A binder for this target has to satisfy two kinds of chemistry at once. The site pairs oily helix and strand side chains with a loop rich in aspartate, and a lysine stands on the helix nearby. Grease needs well-fitted grease, while charges need partners of opposite sign or they pay for being buried.

The target is an ABM domain-containing protein from Alphaproteobacteria. The binder is a nanobody, whose three CDR loops do most of the touching. Every structure and every binding outcome below is computed; none has been measured in a lab.

Target sequence: MAVSGDKDYADKPIGYYRLKERMLTEIITVLATSTLAPGVSEEEFVEASDQFQSDFVSKQPGVLRRELLRKESGGYLEIIQFRSAEDLADVLEKEKTSEACHAYLKKILMDDTNDSGLQTCASLATYP

Starting nanobody: QVQLVESGGGLVQAGGSLRLSCTASGRTSSLAIMAWFRQAPGKERDRVSAIRIDFGQTWYHDSVKGRFTISRDNAKNTVYLQMNSLKPEDTAVYYCAASPSHFARPSSDFKYWGQGTQVTVSS

The predicted pose of the binder on its target:
């Protein structure tokens, strides 16, 4: 494991590297908001989501949790947790050729509303 | 890093046509959506059109639907905006923008921006 900087730390040998390695594997939570494309029912949307889950997401060891939610205010929220930032990047790359992913995305309205579509967060703690 | 360079702007009479180009370079494989925005003097920057890079789904603002066409040439990492039947109200600086997120919507969701190209439509 590489050490950055020139500082001489008395307590750094093993503990420092373990802390640094733990920080590099932080769980990443992505929050994505959506509304449905014209003519798409919630049933069709959930069916496409189920297919995306079955054909693609379930096969990604870097995806720890995925949940699709209907908001009381209208619209939808998807929560996806990734094992690490590296796993997030790997999943995003594989999504580029996933027909199930593309079919799912086609159910989502592709508009310019002022609502931000995505937030990417480092997960500080997860409770069962 | 991704760099975006626009070209194709200029002066045209109402009813005319222009084709804008935006070429992406750098780590372009990370991009999911590319879009054209425009900003007229004293106005906010508005999204004109967008395209999902990997499967070609397109979007158009109602003010340009039927007149503008967005397309992509994957081999050249370039998106185009074909602008037909131009009107004086289309006068603006046009910006190319890109995001690694399929969910990018307002301008604040787009990570990469070009320098812009002026389009002027005279009556």
């Amino acid at each position: 494991m590489a050490v950055s900087g020139d500082k001489d730390y008395a307590d750094k040998p093993i503990g420092y590297y373990r802390l640094k390695e733990r920080m590099l594997t932080e769980i990443i939570t992505v929050l994505a908001t959506s509304t449905l494309a014209p003519g798409v029912s919630e049933e069709e949307f959930v069916e496409a989501s189920d297919q995306f889950q079955s054909d693609f997401v379930s096969k990604q060891p870097g995806v720890l949790r995925r949940e699709l939610l209907r908001k009381e205010s209208g619209g939808y929220l998807e929560i996806i947790q990734f094992r690490s930032a590296e796993d997030l990047a790997d999943v995003l790359e594989k999504e580029k050729t996933s027909e199930a992913c593309h079919a799912y995305l086609k159910k989502i309205l592709m508009d310019d509303t002022n609502d931000s579509g995505l937030q990417t967060c480092a997960s500080l703690a997860t409770y069962p | 890093q991704v760099q975006l360079v626009e070209s194709g702007g200029g002066l045209v009479q109402a009813g005319g046509s222009l084709r804008l180009s935006c070429t992406a370079s750098g780590r372009t494989s990370s991009l999911a959506i590319m879009a054209w925005f425009r900003q007229a003097p004293g106005k906010e920057r508005d999204r004109v059109s967008a395209i999902r890079i990997d499967f070609g789904q397109t979007w158009y603002h109602d003010s340009v639907k039927g007149r503008f066409t967005i397309s992509r040439d994957n081999a050249k990492n370039t998106v185009y905006l074909q602008m037909n039947s131009l009107k004086p109200e289309d006068t603006a600086v046009y910006y190319c923008a890109a995001s690694p997120s399929h969910f990018a919507r307002p301008s604040s969701d787009f990570k990469y921006w070009g320098q812009g190209t002026q389009v002027t439509v005279s009556s």

Numbering simply counts along each chain as shown. At the start, the binder's Asp54 forms a salt bridge with target Lys96, and its Phe55 packs against target His102, Leu105 and Lys106. Trp59 covers target Met110, Asp111 and Asp112. In CDR3, Arg105 pairs with target Asp111, while Pro106 and Asp109 reach the loop around target Ser116. Each trial alters two binder residues in the best design so far, the incumbent.

### Trial 1: D54N and H102Y

Does the nanobody bind the target better with D54N and H102Y?

Prediction: No, worse. The incumbent stays.

Asp54, in CDR2, packs on target Lys96 and forms a salt bridge with it. Asn54 still packs there and hydrogen-bonds to the lysine's backbone, but it has no charge to offer. In CDR3, residue 102 packs on target Leu105 as either His or Tyr. The lost charge pairing is a likely contributor, though the two changes aren't separated.

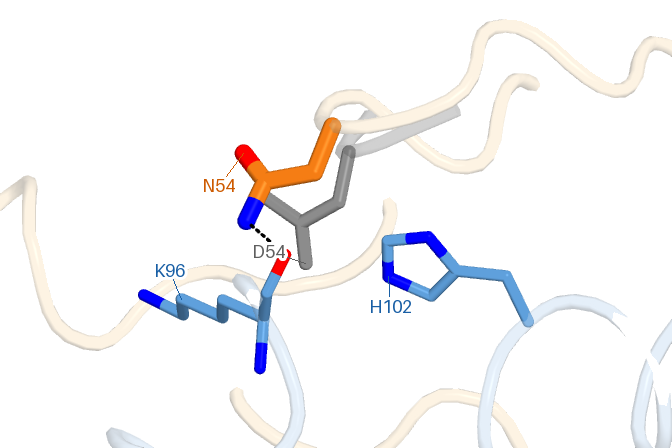
D54N beside target Lys96 and His102, with the old side chain gray, the new one orange and the target's residues blue. These views use one predicted model apiece and draw its polar contacts as dashes; the text follows the consensus of the predictions, so the two can differ.

### Trial 2: S29T and T58L

True or false: the S29T and T58L variant binds the target less tightly than the incumbent does.

Prediction: False; binding is roughly equal. The incumbent stays.

Ser29, in CDR1, holds target Lys96 through a hydrogen bond from its own backbone, and Thr29 keeps it. Residue 58, in CDR2, only grazes target Met110 as Thr or Leu. Changes that leave the contacts this intact would plausibly leave binding alone too.

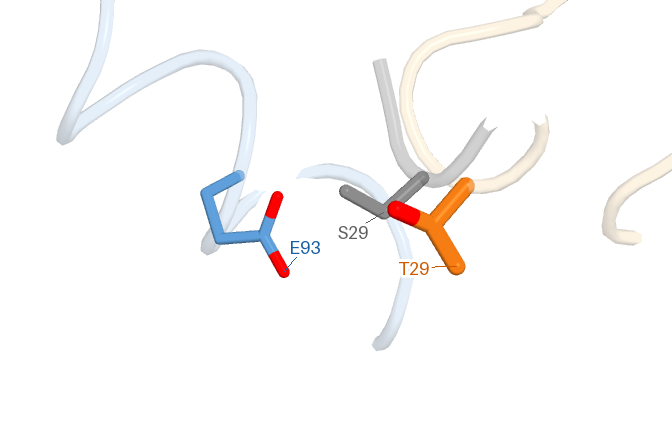
S29T, drawn with target Glu93.

### Trial 3: W59R and P106G

Imagine a version of this nanobody that differs from the incumbent only by W59R and P106G. How would its affinity for the target compare?

Prediction: Higher affinity than the incumbent. This variant takes over.

Trp59, in CDR2, packs on target Met110, Asp111 and Asp112. Arg59 keeps the hydrogen bond to Met110's backbone and adds a salt bridge with Asp112. In CDR3, Gly106 gives up proline's packing on target Asn114, Asp115 and Ser116 for a backbone-to-backbone hydrogen bond with Asp115. The neighboring Arg105 gains a salt bridge with Asp115. More positive charge meeting the acidic loop may explain the gain, but the changes arrive together.

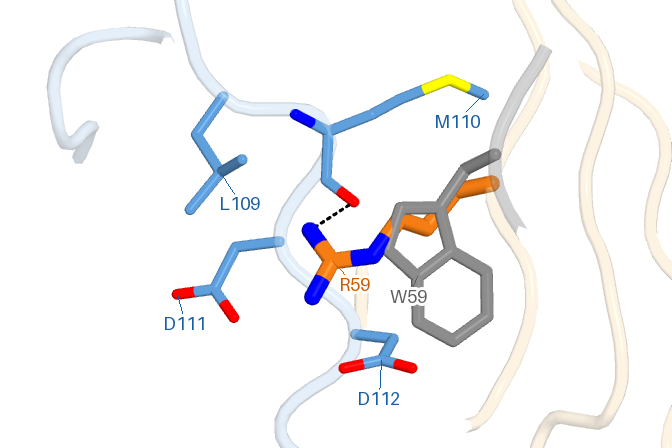
W59R with target Leu109, Met110, Asp111 and Asp112.

### Trial 4: R59W and H102V

Is the R59W and H102V pair something I'd regret ordering, binding-wise?

Prediction: No, it improves binding. This variant becomes the incumbent.

R59W restores the original tryptophan, which now packs on target Met110 alone; the salt bridge with Asp112 goes. Val102 packs on target Leu105, as His102 did, and also on Lys96. The whole pose shifts, so the contacts can't be compared one for one. Perhaps an oily valine suits Leu105 better than a polar histidine, but the trial doesn't isolate it.

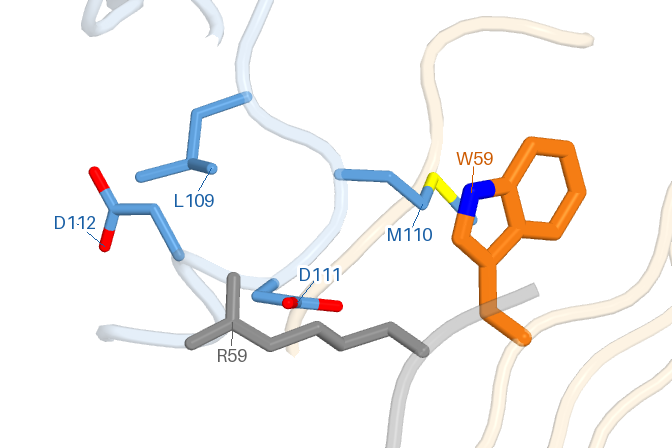
R59W with target Leu109, Met110, Asp111 and Asp112.

### Trial 5: L31F and A32N

Is this nanobody improved by L31F and A32N?

Prediction: It appears not; binding worsens by a large margin. The incumbent stays.

Both residues sit in CDR1 beside target Lys96. Residue 31 keeps its backbone hydrogen bond to that lysine, and residue 32 still packs on it. The pose shifts again, and the binder's Arg47 swaps Met110's backbone for Asp111's. None of this accounts for so large a drop, and the pair leaves the culprit open.

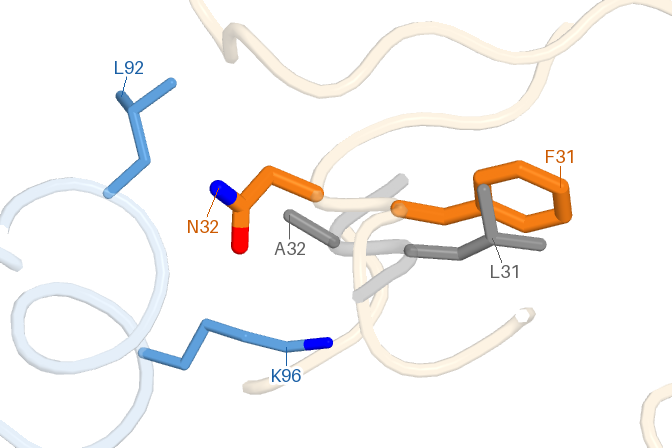
L31F and A32N with target Leu92 and Lys96.

### Trial 6: R105Y and S108T

Say whether R105Y and S108T together raise binding.

Prediction: They don't; they lower it greatly. The incumbent stays.

In CDR3, Arg105 hydrogen-bonds to the backbones of target Thr33 and Asp112 and packs on Met110, while Ser108 packs on Asp115. The model can't settle how the variant sits, so there are no new contacts to read. Tyrosine lacks arginine's positive charge, a plausible handicap beside several aspartates, but S108T may share the blame.

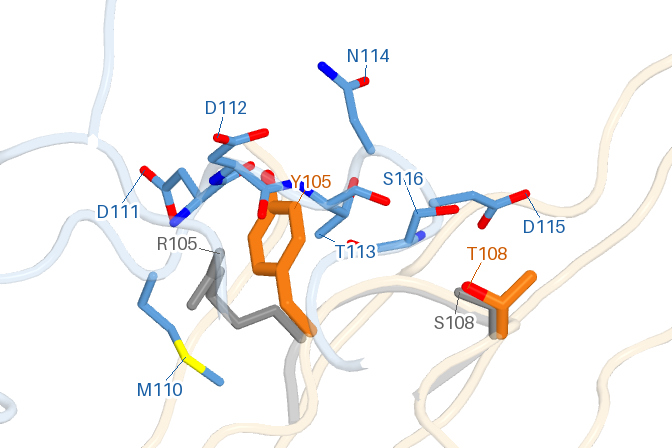
R105Y and S108T, laid onto the earlier design's pose, with target residues Met110 through Ser116.

### Trial 7: R52L and G106P

Does the nanobody bind the target better with R52L and G106P?

Prediction: Yes, better. This variant becomes the incumbent.

Arg52, in CDR2, packs on target Leu105; Leu52 does little more than brush His102. Gly106 has only light contact with the loop, whereas Pro106 packs on target Thr113, Ser116 and Gly117. Trp59 also gains packing on Leu105. The larger proline side chain may help by filling space, yet P106G came with a predicted gain too, so its value seems to depend on the surroundings.

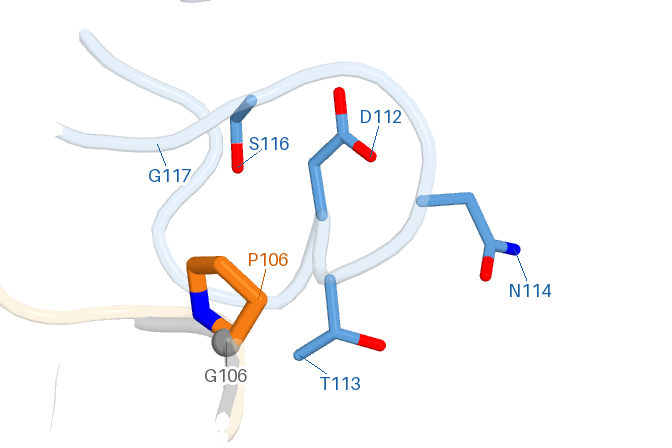
G106P with target Asp112, Thr113, Asn114, Ser116 and Gly117.

### Trial 8: V102Y and D109T

True or false: the V102Y and D109T variant binds the target less tightly than the incumbent does.

Prediction: True, it binds far less tightly. The incumbent stays.

Val102 packs on target Leu105. Asp109, also in CDR3, packs on target Gly117 and Leu118 and hydrogen-bonds to Leu118's backbone. The variant yields no trustworthy pose, so what replaces these contacts is unknown. Tyrosine is bulkier and more polar than valine, and threonine drops aspartate's charge; either could hurt.

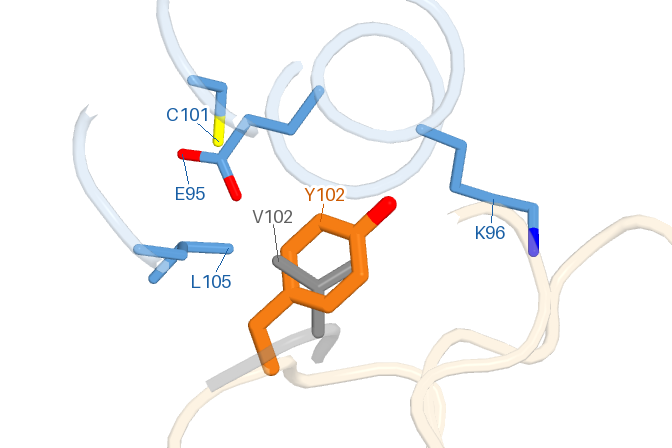
V102Y with target Glu95, Lys96, Cys101 and Leu105.

### Trial 9: F55Y and D109N

Imagine a version of this nanobody that differs from the incumbent only by F55Y and D109N. How would its affinity for the target compare?

Prediction: Lower affinity than the incumbent, which stays.

Phe55, in CDR2, packs on target Lys96, Thr97, Ser98, Glu99 and His102. Tyr55 loses Lys96 and Ser98. Asn109 keeps aspartate's contacts and adds a hydrogen bond to Ser116's backbone. Elsewhere, Arg47 loses its salt bridge with target Asp111, and Arg105 its hydrogen bond to Ser34. Tyrosine's extra polar group may fit this packed spot less well, though D109N can't be ruled out.

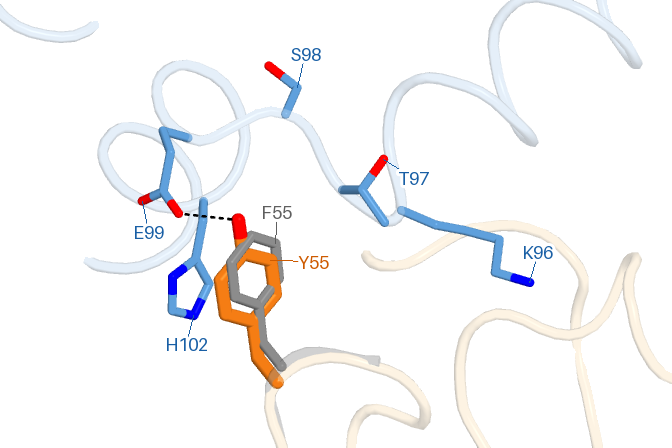
F55Y with target Lys96, Thr97, Ser98, Glu99 and His102.

### Trial 10: Q57L and P100I

Is the Q57L and P100I pair something I'd regret ordering, binding-wise?

Prediction: Probably; binding gets far worse. The incumbent stays.

Gln57, in CDR2, hydrogen-bonds to target His102. Leu57 can't, and hardly meets it. In CDR3, residue 100 packs on target Leu92 as Pro or Ile. Arg47 and Arg105 again lose their links to Asp111 and Ser34. Losing a polar partner for His102 may matter, but the contacts don't fully explain a fall this large.

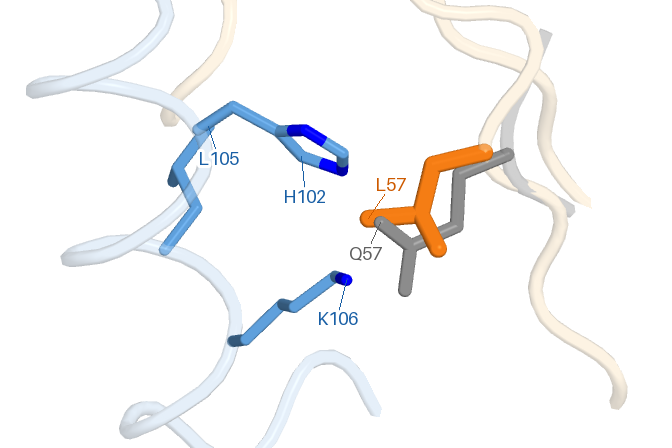
Q57L with target His102, Leu105 and Lys106.

### Trial 11: F55S and A104Y

Is this nanobody improved by F55S and A104Y?

Prediction: It appears not; binding worsens greatly. The incumbent stays.

Phe55 covers a five-residue stretch of the target's surface, from Lys96 to His102. Ala104, in CDR3, lightly touches target Met110 and Leu118. No reliable pose emerges for the variant. Serine is too small and polar to replace phenylalanine's packing, a likely reason, but a bulky tyrosine at 104 could also disrupt the fit.

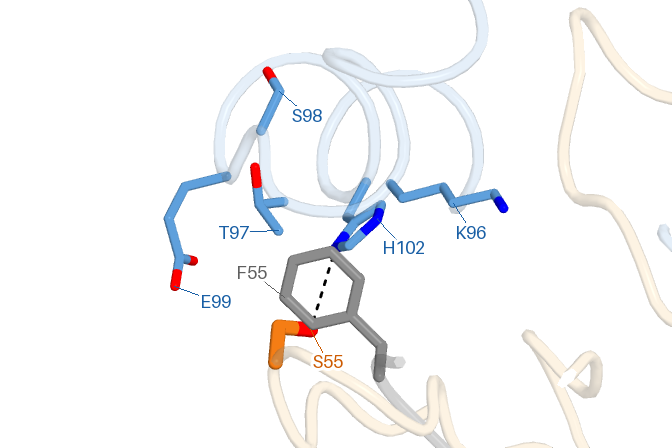
F55S with target Lys96, Thr97, Ser98, Glu99 and His102.

### Trial 12: I33T and V102I

Say whether I33T and V102I together raise binding.

Prediction: They don't; binding is flat. The incumbent stays.

Ile33, in CDR1, skims target Met110, and Thr33 has no lasting contact. Ile102 still packs on target Leu105 and adds Glu95 and Cys101. Valine and isoleucine are both oily and similar in shape, which may be why the swap is tolerated.

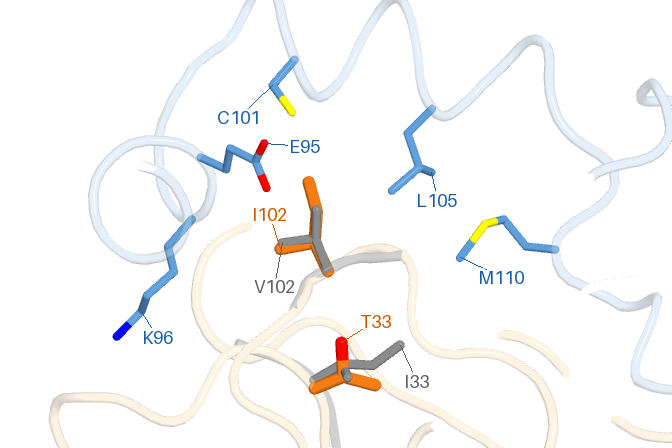
I33T and V102I with target Glu95, Lys96, Cys101, Leu105 and Met110.

### Trial 13: R105M and P106Q

Does the nanobody bind the target better with R105M and P106Q?

Prediction: No, far worse. The incumbent stays.

Arg105 hydrogen-bonds to target Ser34 and to Thr33's backbone, and packs on Met110 and Ser116. Pro106 packs on Thr113, Ser116 and Gly117. The variant's pose is too uncertain to interpret. Methionine has neither arginine's charge nor its hydrogen-bonding ability, a reasonable suspect, with P106Q unresolved.

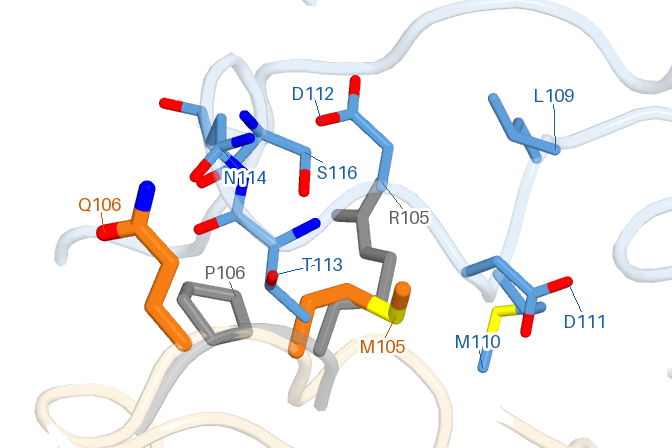
R105M and P106Q, laid onto the earlier design's pose, with target Leu109 through Asn114 and Ser116.

### Trial 14: S29A and P106W

True or false: the S29A and P106W variant binds the target less tightly than the incumbent does.

Prediction: True, it binds less tightly. The incumbent stays.

Ala29 keeps the backbone hydrogen bond to target Lys96. Trp106 loses Thr113 but reaches Asp112, Asn114 and Asp115, touching more of the loop than proline does. Meanwhile Arg105 gives up its hydrogen bond to Ser34, and Arg47 and Trp59 each lose some packing. The bulk of tryptophan may disturb its neighbors, so a wider footprint needn't mean stronger predicted binding.

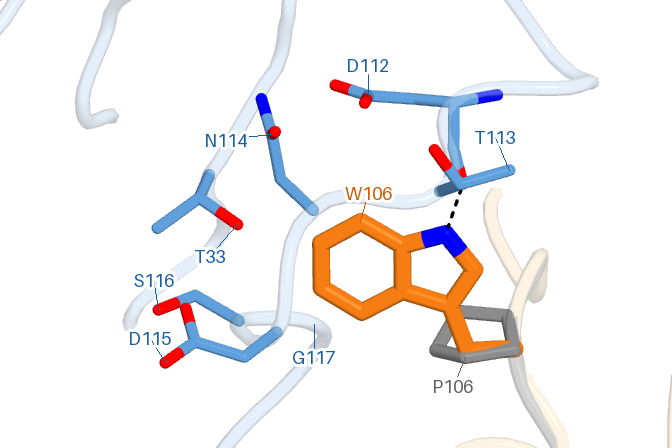
P106W with target Thr33, Asp112, Thr113, Asn114, Asp115, Ser116 and Gly117.

### Trial 15: A32P and F55M

Imagine a version of this nanobody that differs from the incumbent only by A32P and F55M. How would its affinity for the target compare?

Prediction: Far lower affinity than the incumbent, which stays.

Pro32 still packs on target Lys96, but neighboring Leu31 loses its backbone hydrogen bond there. Met55 touches only His102 out of phenylalanine's five partners. Methionine is oily but lacks a flat aromatic ring, which may be why it covers less. Either change could carry the loss.

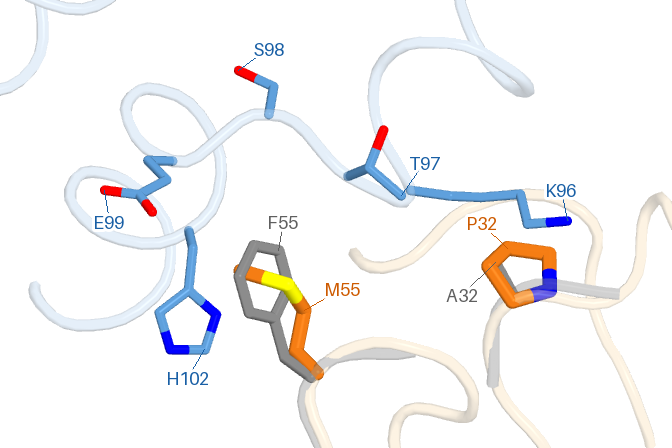
A32P and F55M with target Lys96, Thr97, Ser98, Glu99 and His102.

### Trial 16: S29K and L31F

Is the S29K and L31F pair something I'd regret ordering, binding-wise?

Prediction: Not really; binding is unchanged. The incumbent stays.

Both residues keep their backbone hydrogen bonds to target Lys96, which may be why the swaps are tolerated. Arg105 trades its contacts with Ser34 and Ser116 for Asp112's backbone and a salt bridge with Asp115. Since L31F is harmless here, A32N looks the likelier problem in trial 5, though the partner and the incumbent differ.

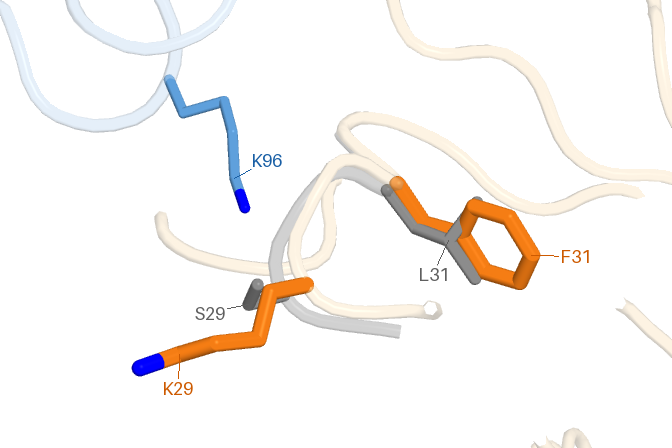
S29K and L31F with target Lys96.

### The design left standing

The overall best is the variant from trial 7, predicted to bind far better than the start. Positions 59 and 106 changed and changed back, so it differs from the start only by R52L and H102V.

Final design: QVQLVESGGGLVQAGGSLRLSCTASGRTSSLAIMAWFRQAPGKERDRVSAILIDFGQTWYHDSVKGRFTISRDNAKNTVYLQMNSLKPEDTAVYYCAASPSVFARPSSDFKYWGQGTQVTVSS

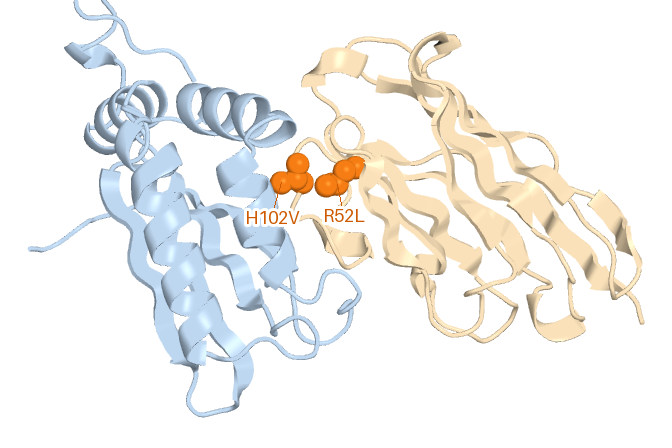
The whole final complex, target pale blue and nanobody pale orange, with side chains that differ from the start as orange spheres.

### What this target wants from a binder

The predictions favor a compact, oily side chain at position 102 against target Leu105: valine arrived with a gain and isoleucine held level, while both tyrosine trials lost. They favor phenylalanine at 55, where tyrosine, serine and methionine all came with losses, though always alongside another change.

Charge matters at the edges. Keep Asp54 facing target Lys96, and keep Arg105 near the aspartate-rich loop, where neither tyrosine nor methionine held up. Asp109 also looks worth keeping, as does Gln57 for its hydrogen bond to target His102; the evidence for each comes from paired changes.

Position 106 favors proline in the final setting. Glycine rode along with an earlier gain, but glutamine and tryptophan came with losses. At 59, both arginine and tryptophan appeared in improving pairs, so neither is clearly superior.

Position 29 is forgiving, because its backbone does the holding: threonine and lysine came through level, and alanine kept the bond in a losing pair. Ala32 is best left alone. Above all, avoid trading a well-fitted side chain for a larger one just to touch more of the target.